# Shaping a helical minibinder for a Kelch repeat protein

The starting design was a 63-residue, three-helix minibinder directed at a Kelch repeat-containing protein from Brevibacillus laterosporus.

Target sequence: MNLKKIGLFAIAMIMTLFSFQPHSFVAEEMEWVKKAPMPTARNNAESLVYDGKVYVYGGTTGMDYMSRFEVYDPSNDEWKTLSKSSYPRYNAAFVENNGRFYALCGYFNKGETNIVEVFDPASNRWSTTSSMPRSRAFSSAVSLDDTIYSFGGVENDEYTSSVYSFNTQLAPGIRSSLGLQTKKLQRQDQT

Starting design: SARESYEEVFKGFTDSQLQKALEALKAQYRRASNGDRENEPRAQTLLAIIEVILEVLEERESS

Co-folded model of the target and the binder:
């Protein structure tokens, strides 16, 4: 009698303690939660997560391309407006490398561009660096170690499969005003 | 082909680099696959890249 009742009571206490922990058991449920709206409504913006925050760049409001740059902090559910880039664009690639943010190509003005801009969070400033050898929009990019890879996309209304890479660290002190060195990676087509 | 071009690039990656690239590209694909027809070119490009990474990883597992 007593051992069985003690065991049941201890089991209930353990289950109660586990249910009071704000731990992984609650965080495993997927649900939608409404958050603070972006300060600037936009379509086709680029986003990325860095250091626990969500950065949103560019996009369009229909006929207008945007250079808006905004950051969301989930810890306090707040947005901040960052410096605008010099080149309003949408469908660019947007990646982080070594604490700096790169906007690659996209649509600007009357078509695809090869312009690359770099944002430094420490100074809240954009700068232009070396352009891509070819214009493209809808391209994809990844950042691995010290290198950014740019894949594919559309150029002159045609898909391209070309791949470019550049090392963001090759000449930061000597070539900081001249931009980054771009390297075309080998491509094989089924011809 | 696009597939063969991507294969040549990714065969030069380590497994760690492939996994990091895969994670990043999957996240980009989910955003591009939002039903907006204007995002279709990006979504198709991403899918092709992801499929090649998965094939490279599978080939390494079976060797």
């Amino acid at each position: 009698m007593n051992l069985k009742k003690i065991g049941l009571f201890a089991i209930a206490m353990i289950m109660t303690l586990f249910s009071f922990q704000p731990h992984s058991f609650v965080a495993e449920e997927m649900e939608w939660v409404k958050k603070a709206p972006m300060p600037t409504a936009r379509n086709n913006a680029e986003s990325l997560v860095y250091d626990g925050k969500v950065y949103v760049y560019g996009g369009t409001t229909g006929m207008d391309y945007m250079s808006r740059f905004e950051v969301y902090d989930p810890s306090n559910d707040e947005w901040k407006t960052l410096s605008k880039s010099s080149y309003p664009r949408y469908n660019a690639a947007f990646v982080e490398n070594n604490g700096r943010f790169y906007a690659l190509c996209g649509y600007f003005n009357k078509g695809e561009t090869n312009i690359v801009e770099v944002f430094d969070p420490a100074s809240n400033r954009w700068s232009t660096t070396s352009s891509m050898p070819r214009s493209r929009a809808f391209s994809s990019a990844v950042s691995l170690d010290d290198t950014i890879y740019s894949f594919g996309g559309v150029e002159n209304d045609e898909y391209t499969s070309s791949v470019y890479s550049f090392n963001t660290q090759l000449a930061p002190g000597i070539r900081s005003s001249l931009g980054l060195q771009t390297k075309k990676l080998q491509r094989q087509d089924q011809t | 082909s696009a597939r063969e071009s991507y294969e040549e690039v990714f065969k030069g990656f380590t497994d760690s680099q492939l996994q990091k690239a895969l994670e990043a590209l999957k996240a980009q694909y989910r955003r591009a696959s939002n039903g907006d027809r204007e995002n279709e070119p990006r979504a198709q490009t991403l899918l092709a890249i992801i499929e090649v990474i998965l094939e490279v990883l599978e080939e390494r597992e079976s060797s």

The binder lay across strands and loops of the target. Binder residues Y6, F10 and I49 gathered around target F151, while F13 covered target L144 and Y149. Helix 2 passed over target A141 and V142, and helix 3 reached target N44, E46, F138 and Y159.

All structures and binding changes described here were computed from modelled interfaces, not measured. Each design was built on, and compared with, the best sequence so far, called the parent sequence.

## Helix 3 and the start of helix 1

The first design combined E40I, R42T and L46S in helix 3. Binder E40 had only grazed target Y159, and L46 had rested against target S140. R42 had formed a salt bridge with target E46, hydrogen-bonded to the target backbone at N91, A92 and S139, and leaned on N91 and F138. The design ranked far worse, with no reliable binding pose. A short, neutral threonine cannot replace arginine's reach or charge, although the other mutations may have contributed.

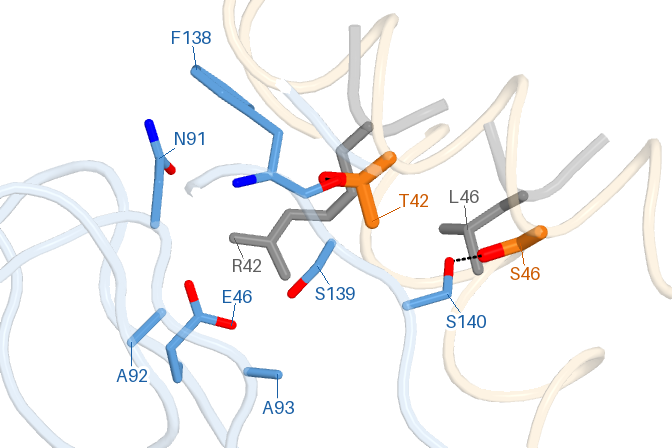
Binder mutations R42T and L46S near target E46, N91, F138 and S140, with old side chains gray, new ones orange and target residues blue. Here and below, any dashes link polar atoms that lie close in one sampled model; the text follows the consensus of the predictions, so the two can differ.

In helix 1, S5I replaced a serine that sat loosely beside target S161, Q186 and R187. Predicted binding improved, and this became the parent sequence. The isoleucine settled against target S161 and L185, probably burying nonpolar surface that serine was too small to cover.

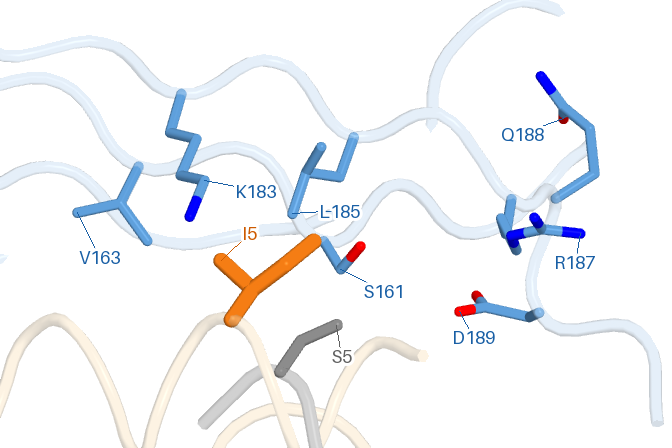
S5I among target S161, V163, L185 and R187.

## Polar contacts along helices 2 and 3

Q28R changed a helix 2 glutamine that hydrogen-bonded to the backbone of target A141. The design underperformed badly in silico and could not be placed with confidence. Arginine can also donate hydrogen bonds, but its length and charge probably did not suit a space that fitted a neutral amide.

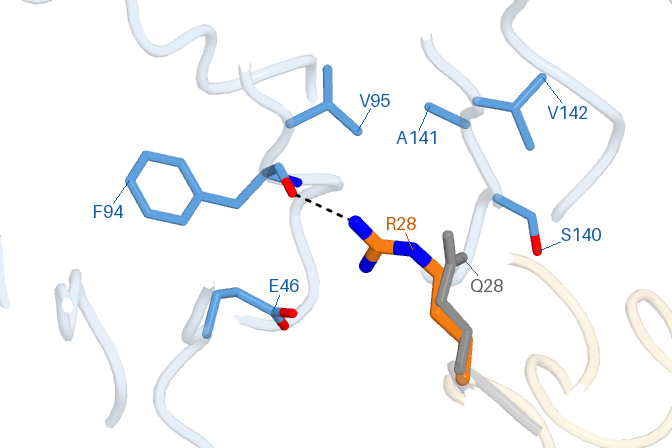
Q28R near target S140, A141 and V142.

Further along helix 2, R31K exchanged an arginine that just brushed target S47. Predicted binding was essentially unchanged, so the parent sequence stayed. The lysine hydrogen-bonded to both the side chain and backbone of S47, perhaps gaining little over the bonds these groups could make with water.

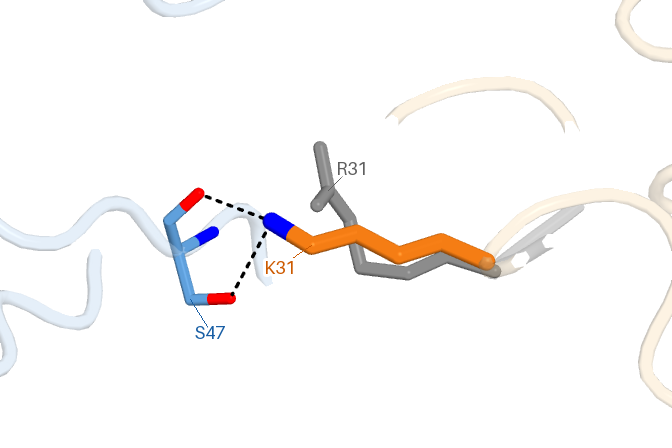
R31K beside target S47.

R42L removed the arginine that paired with target E46 and bonded to the target backbone at N91 and A92. This design was predicted to bind worse. Leucine lay against target F138 and S140, and binder V9 gained contact with target L185, but nonpolar contact apparently could not repay the lost salt bridge and hydrogen bonds.

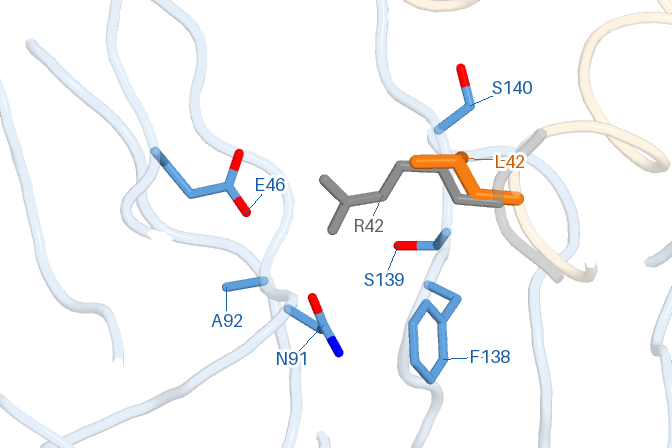
R42L among target E46, N91, F138 and S140.

The next design brought together L25F, R31K and N39Q. Binder L25 had touched target V142, while R31 had been in faint contact with target S47, and N39 with target N44, N91 and F138. It outperformed the parent sequence in silico, and all three mutations were carried forward. The F25 ring spread across target S140, A141, V142 and F151, K31 bonded to target S47, and the longer Q39 reached hydrogen bonds with target N44 and N91. Elsewhere, binder V9 met target F151, and R42 rearranged its bonds around target N91 and S139. Since R31K alone had been neutral, the gain likely involved F25, Q39 or both.

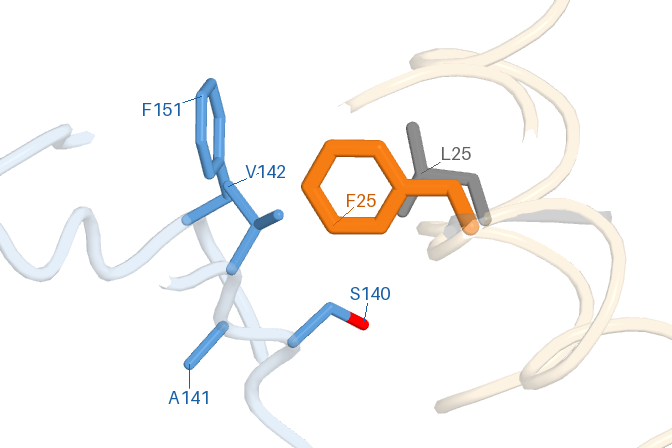
L25F against target S140, A141, V142 and F151.

## The aromatic patch and the margins

Y6L and F10Y altered two aromatic residues of helix 1. Both had contacted target F151, and Y6 also lay against target S161 and V163. Predicted binding was sharply reduced, and no trustworthy pose emerged. Leucine gives up a broad ring, while tyrosine adds a hydroxyl that is costly to bury; either could have disturbed this patch.

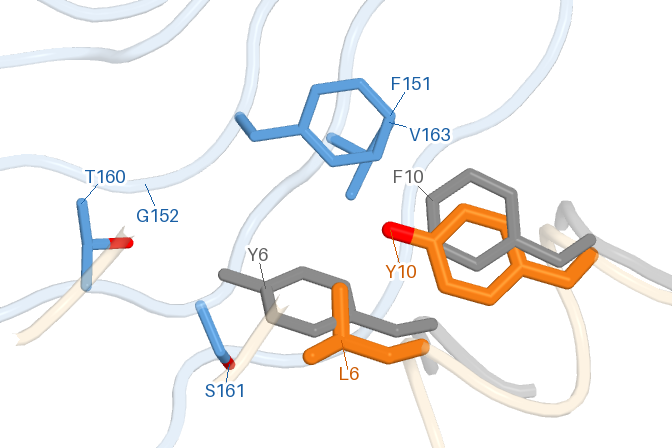
Y6L and F10Y near target F151, S161 and V163.

A24S added a hydroxyl to a helix 2 alanine at the fringe of target V142. The design ranked about level with the parent sequence and was not kept. Serine only skimmed target A141 and V142, seemingly too peripheral to matter.

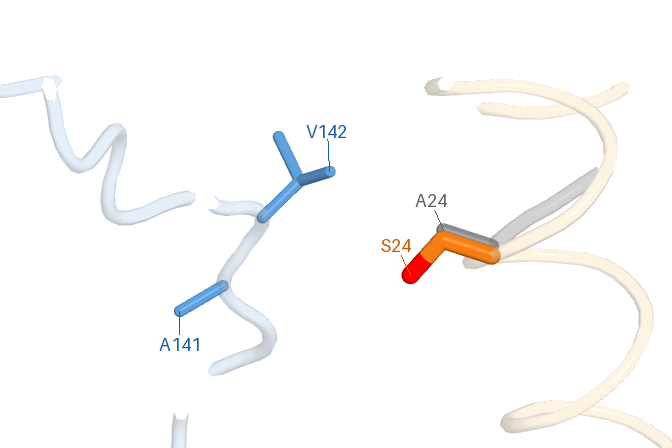
A24S near target A141 and V142.

E38R reversed the charge of a helix 3 residue that hydrogen-bonded to target N44. There was no real change in predicted binding, and the parent sequence was retained. Arginine hovered near target N43, N44 and F138 without that bond, suggesting that neither the bond nor the negative charge was essential.

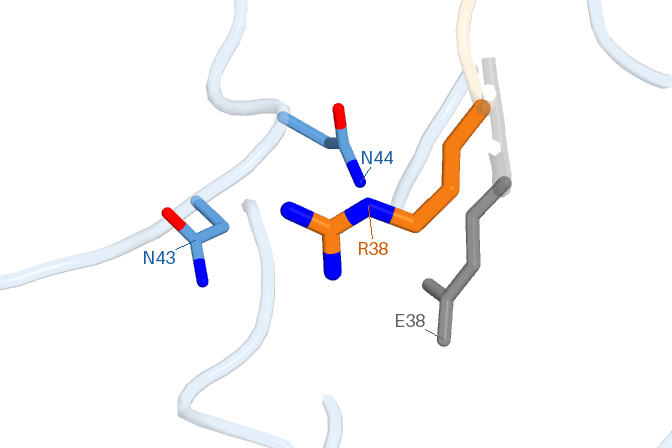
E38R beside target N43 and N44.

Another design carried S1M, Q17W and F25S. Binder S1 had no lasting target contact, Q17 now only brushed target L144 and D145, and F25 covered the target from S140 to V142, along with F151. It was predicted to bind far worse, and its position on the target was uncertain. Shrinking F25 to serine plausibly left a hydrophobic gap, though the bulky tryptophan could also have interfered.

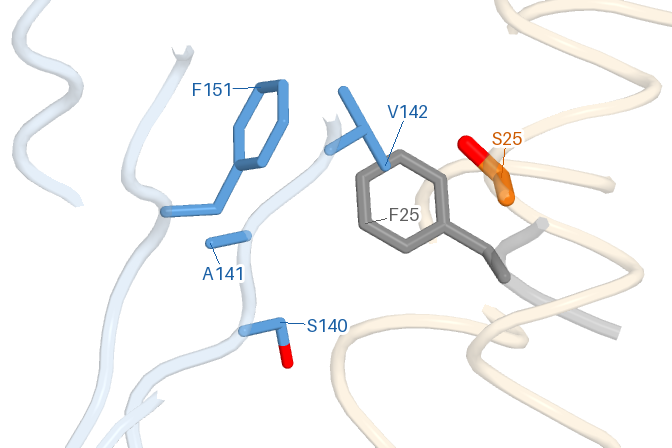
F25S near target S140, A141, V142 and F151.

S1N changed only the binder's N-terminal serine, which stayed clear of the target. It performed much like the parent sequence in silico and was set aside. Asparagine found no steady partner either, consistent with a terminus outside the interface.

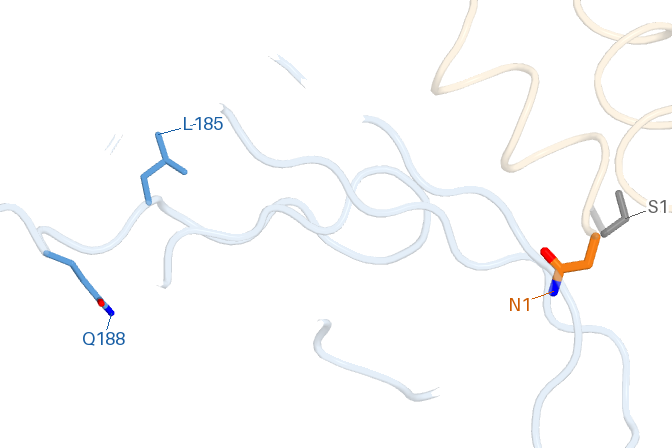
S1N with target L185 and Q188.

## Helix 3 and its neighbours

P41I and I49L both fell in helix 3, where P41 had sat against target F138 and Y159, and I49 against target F151. The pair ranked better and became the parent sequence. Each new side chain kept the same partners. Binder D36 gained a hydrogen bond to target N44, while F25 drew away from target S140 and A141. These contacts do not clearly explain the gain. Replacing proline may have steadied the helix, or leucine may have fitted more snugly, but neither mutation was tested alone.

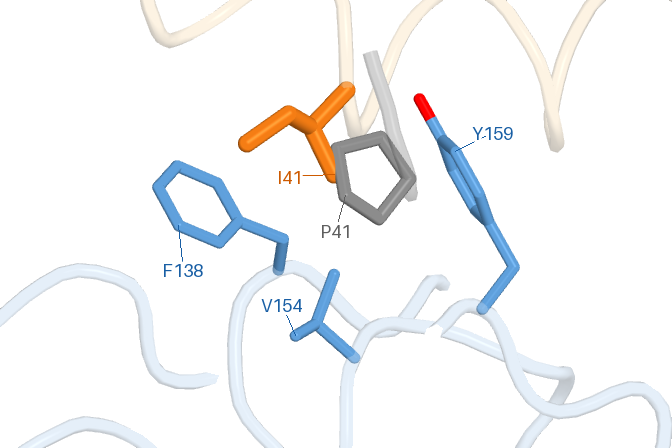
P41I beside target F138, V154 and Y159.

K31P put proline in place of the helix 2 lysine bonded to target S47. Predicted binding was reduced. Proline made no stable target contact, and hydrogen bonds were also lost from binder D36 and E38 to target N44, and from R42 to target N91. Because arginine had served about as well with hardly any contact, backbone distortion seems a likelier cause than the missing S47 bond.

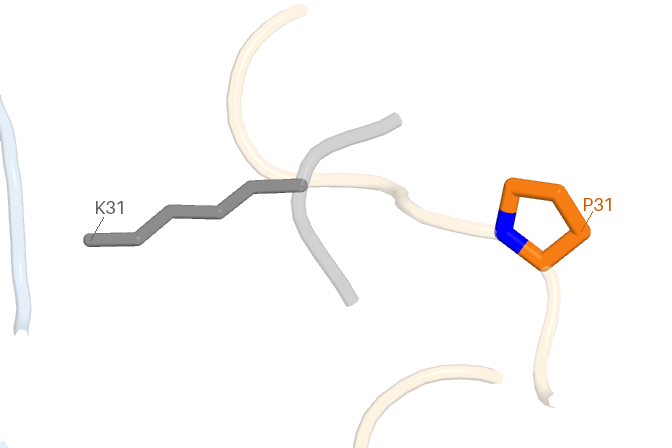
K31P, with the old binder laid onto the new pose and no target residue close enough to be drawn.

E4D, Q39Y and L46E were introduced together. Binder E4 had no regular target partner, Q39 bonded to target N91, and L46 rested against target S140. The combination underperformed in silico. D4 stayed off the target, Y39 lay against target N44 and bonded to its backbone, and the new glutamate bonded to target S140. Meanwhile, binder D36 lost its bond to target N44, and R42 its bond to target N91. The tyrosine may have disrupted this polar network, or the glutamate may have paid a penalty for partly burying its charge.

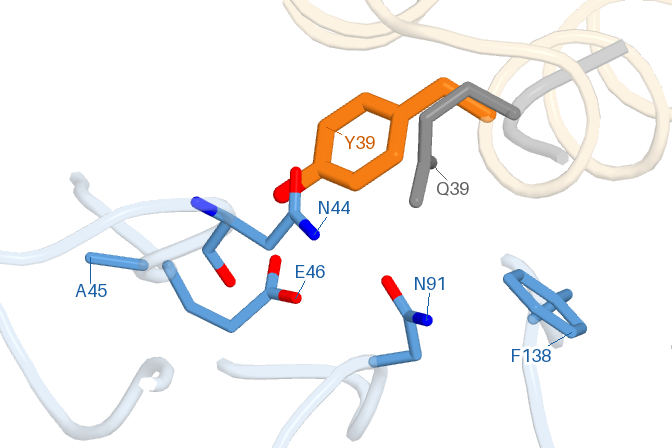
Q39Y near target N44, N91 and F138.

F10N and Q44M replaced a phenylalanine that contacted target F151 and a glutamine that hydrogen-bonded to target Y159. The design ranked much worse and yielded no dependable pose. Asparagine would put a small polar group in the aromatic patch, and methionine would give up the amide's hydrogen bond, but their effects could not be separated.

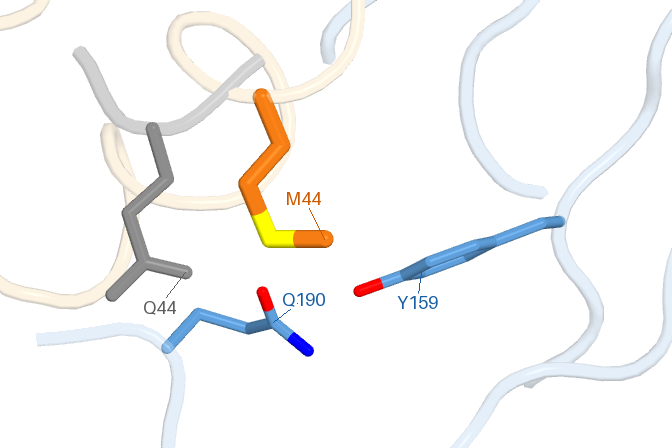
Q44M near target Y159 and Q190.

## The interface as a whole

The best design was the parent sequence carrying S5I, L25F, R31K, N39Q, P41I and I49L. It was predicted to bind far better than the starting design, with a confidently modelled interface.

Final design: SAREIYEEVFKGFTDSQLQKALEAFKAQYRKASNGDREQEIRAQTLLALIEVILEVLEERESS

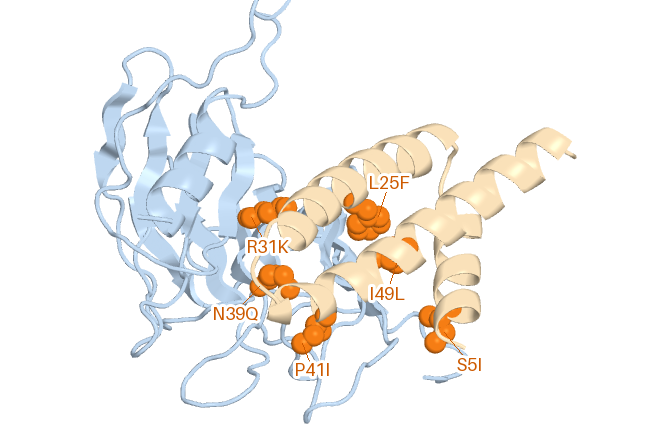
The final complex, with the target pale blue, the binder pale orange and side chains that differ from the start as orange spheres.

The predictions favor hydrophobic cover around target F151, supplied by binder Y6, V9, F10, F25 and L49, with F13 over target L144 and Y149. They also favor isoleucine at binder position 5, near target S161, and, as part of a pair with L49, at position 41, against target F138 and Y159.

On the polar side, they favor binder R42 for its salt bridge to target E46 and its backbone hydrogen bonds, and Q28 for the backbone of target A141. Binder Q39 and Q44 supplied amides for target N91 and Y159, though neither was tested alone. Binder positions 1, 24 and 38 tolerated the mutations tried, and position 31 accepted arginine or lysine.

The predictions argue against arginine at binder position 28, proline at 31 and loss of arginine at 42. Less certainly, since these changes came in combinations, they argue against replacing Y6 with leucine or putting more polar side chains at binder positions 10, 25 and 46.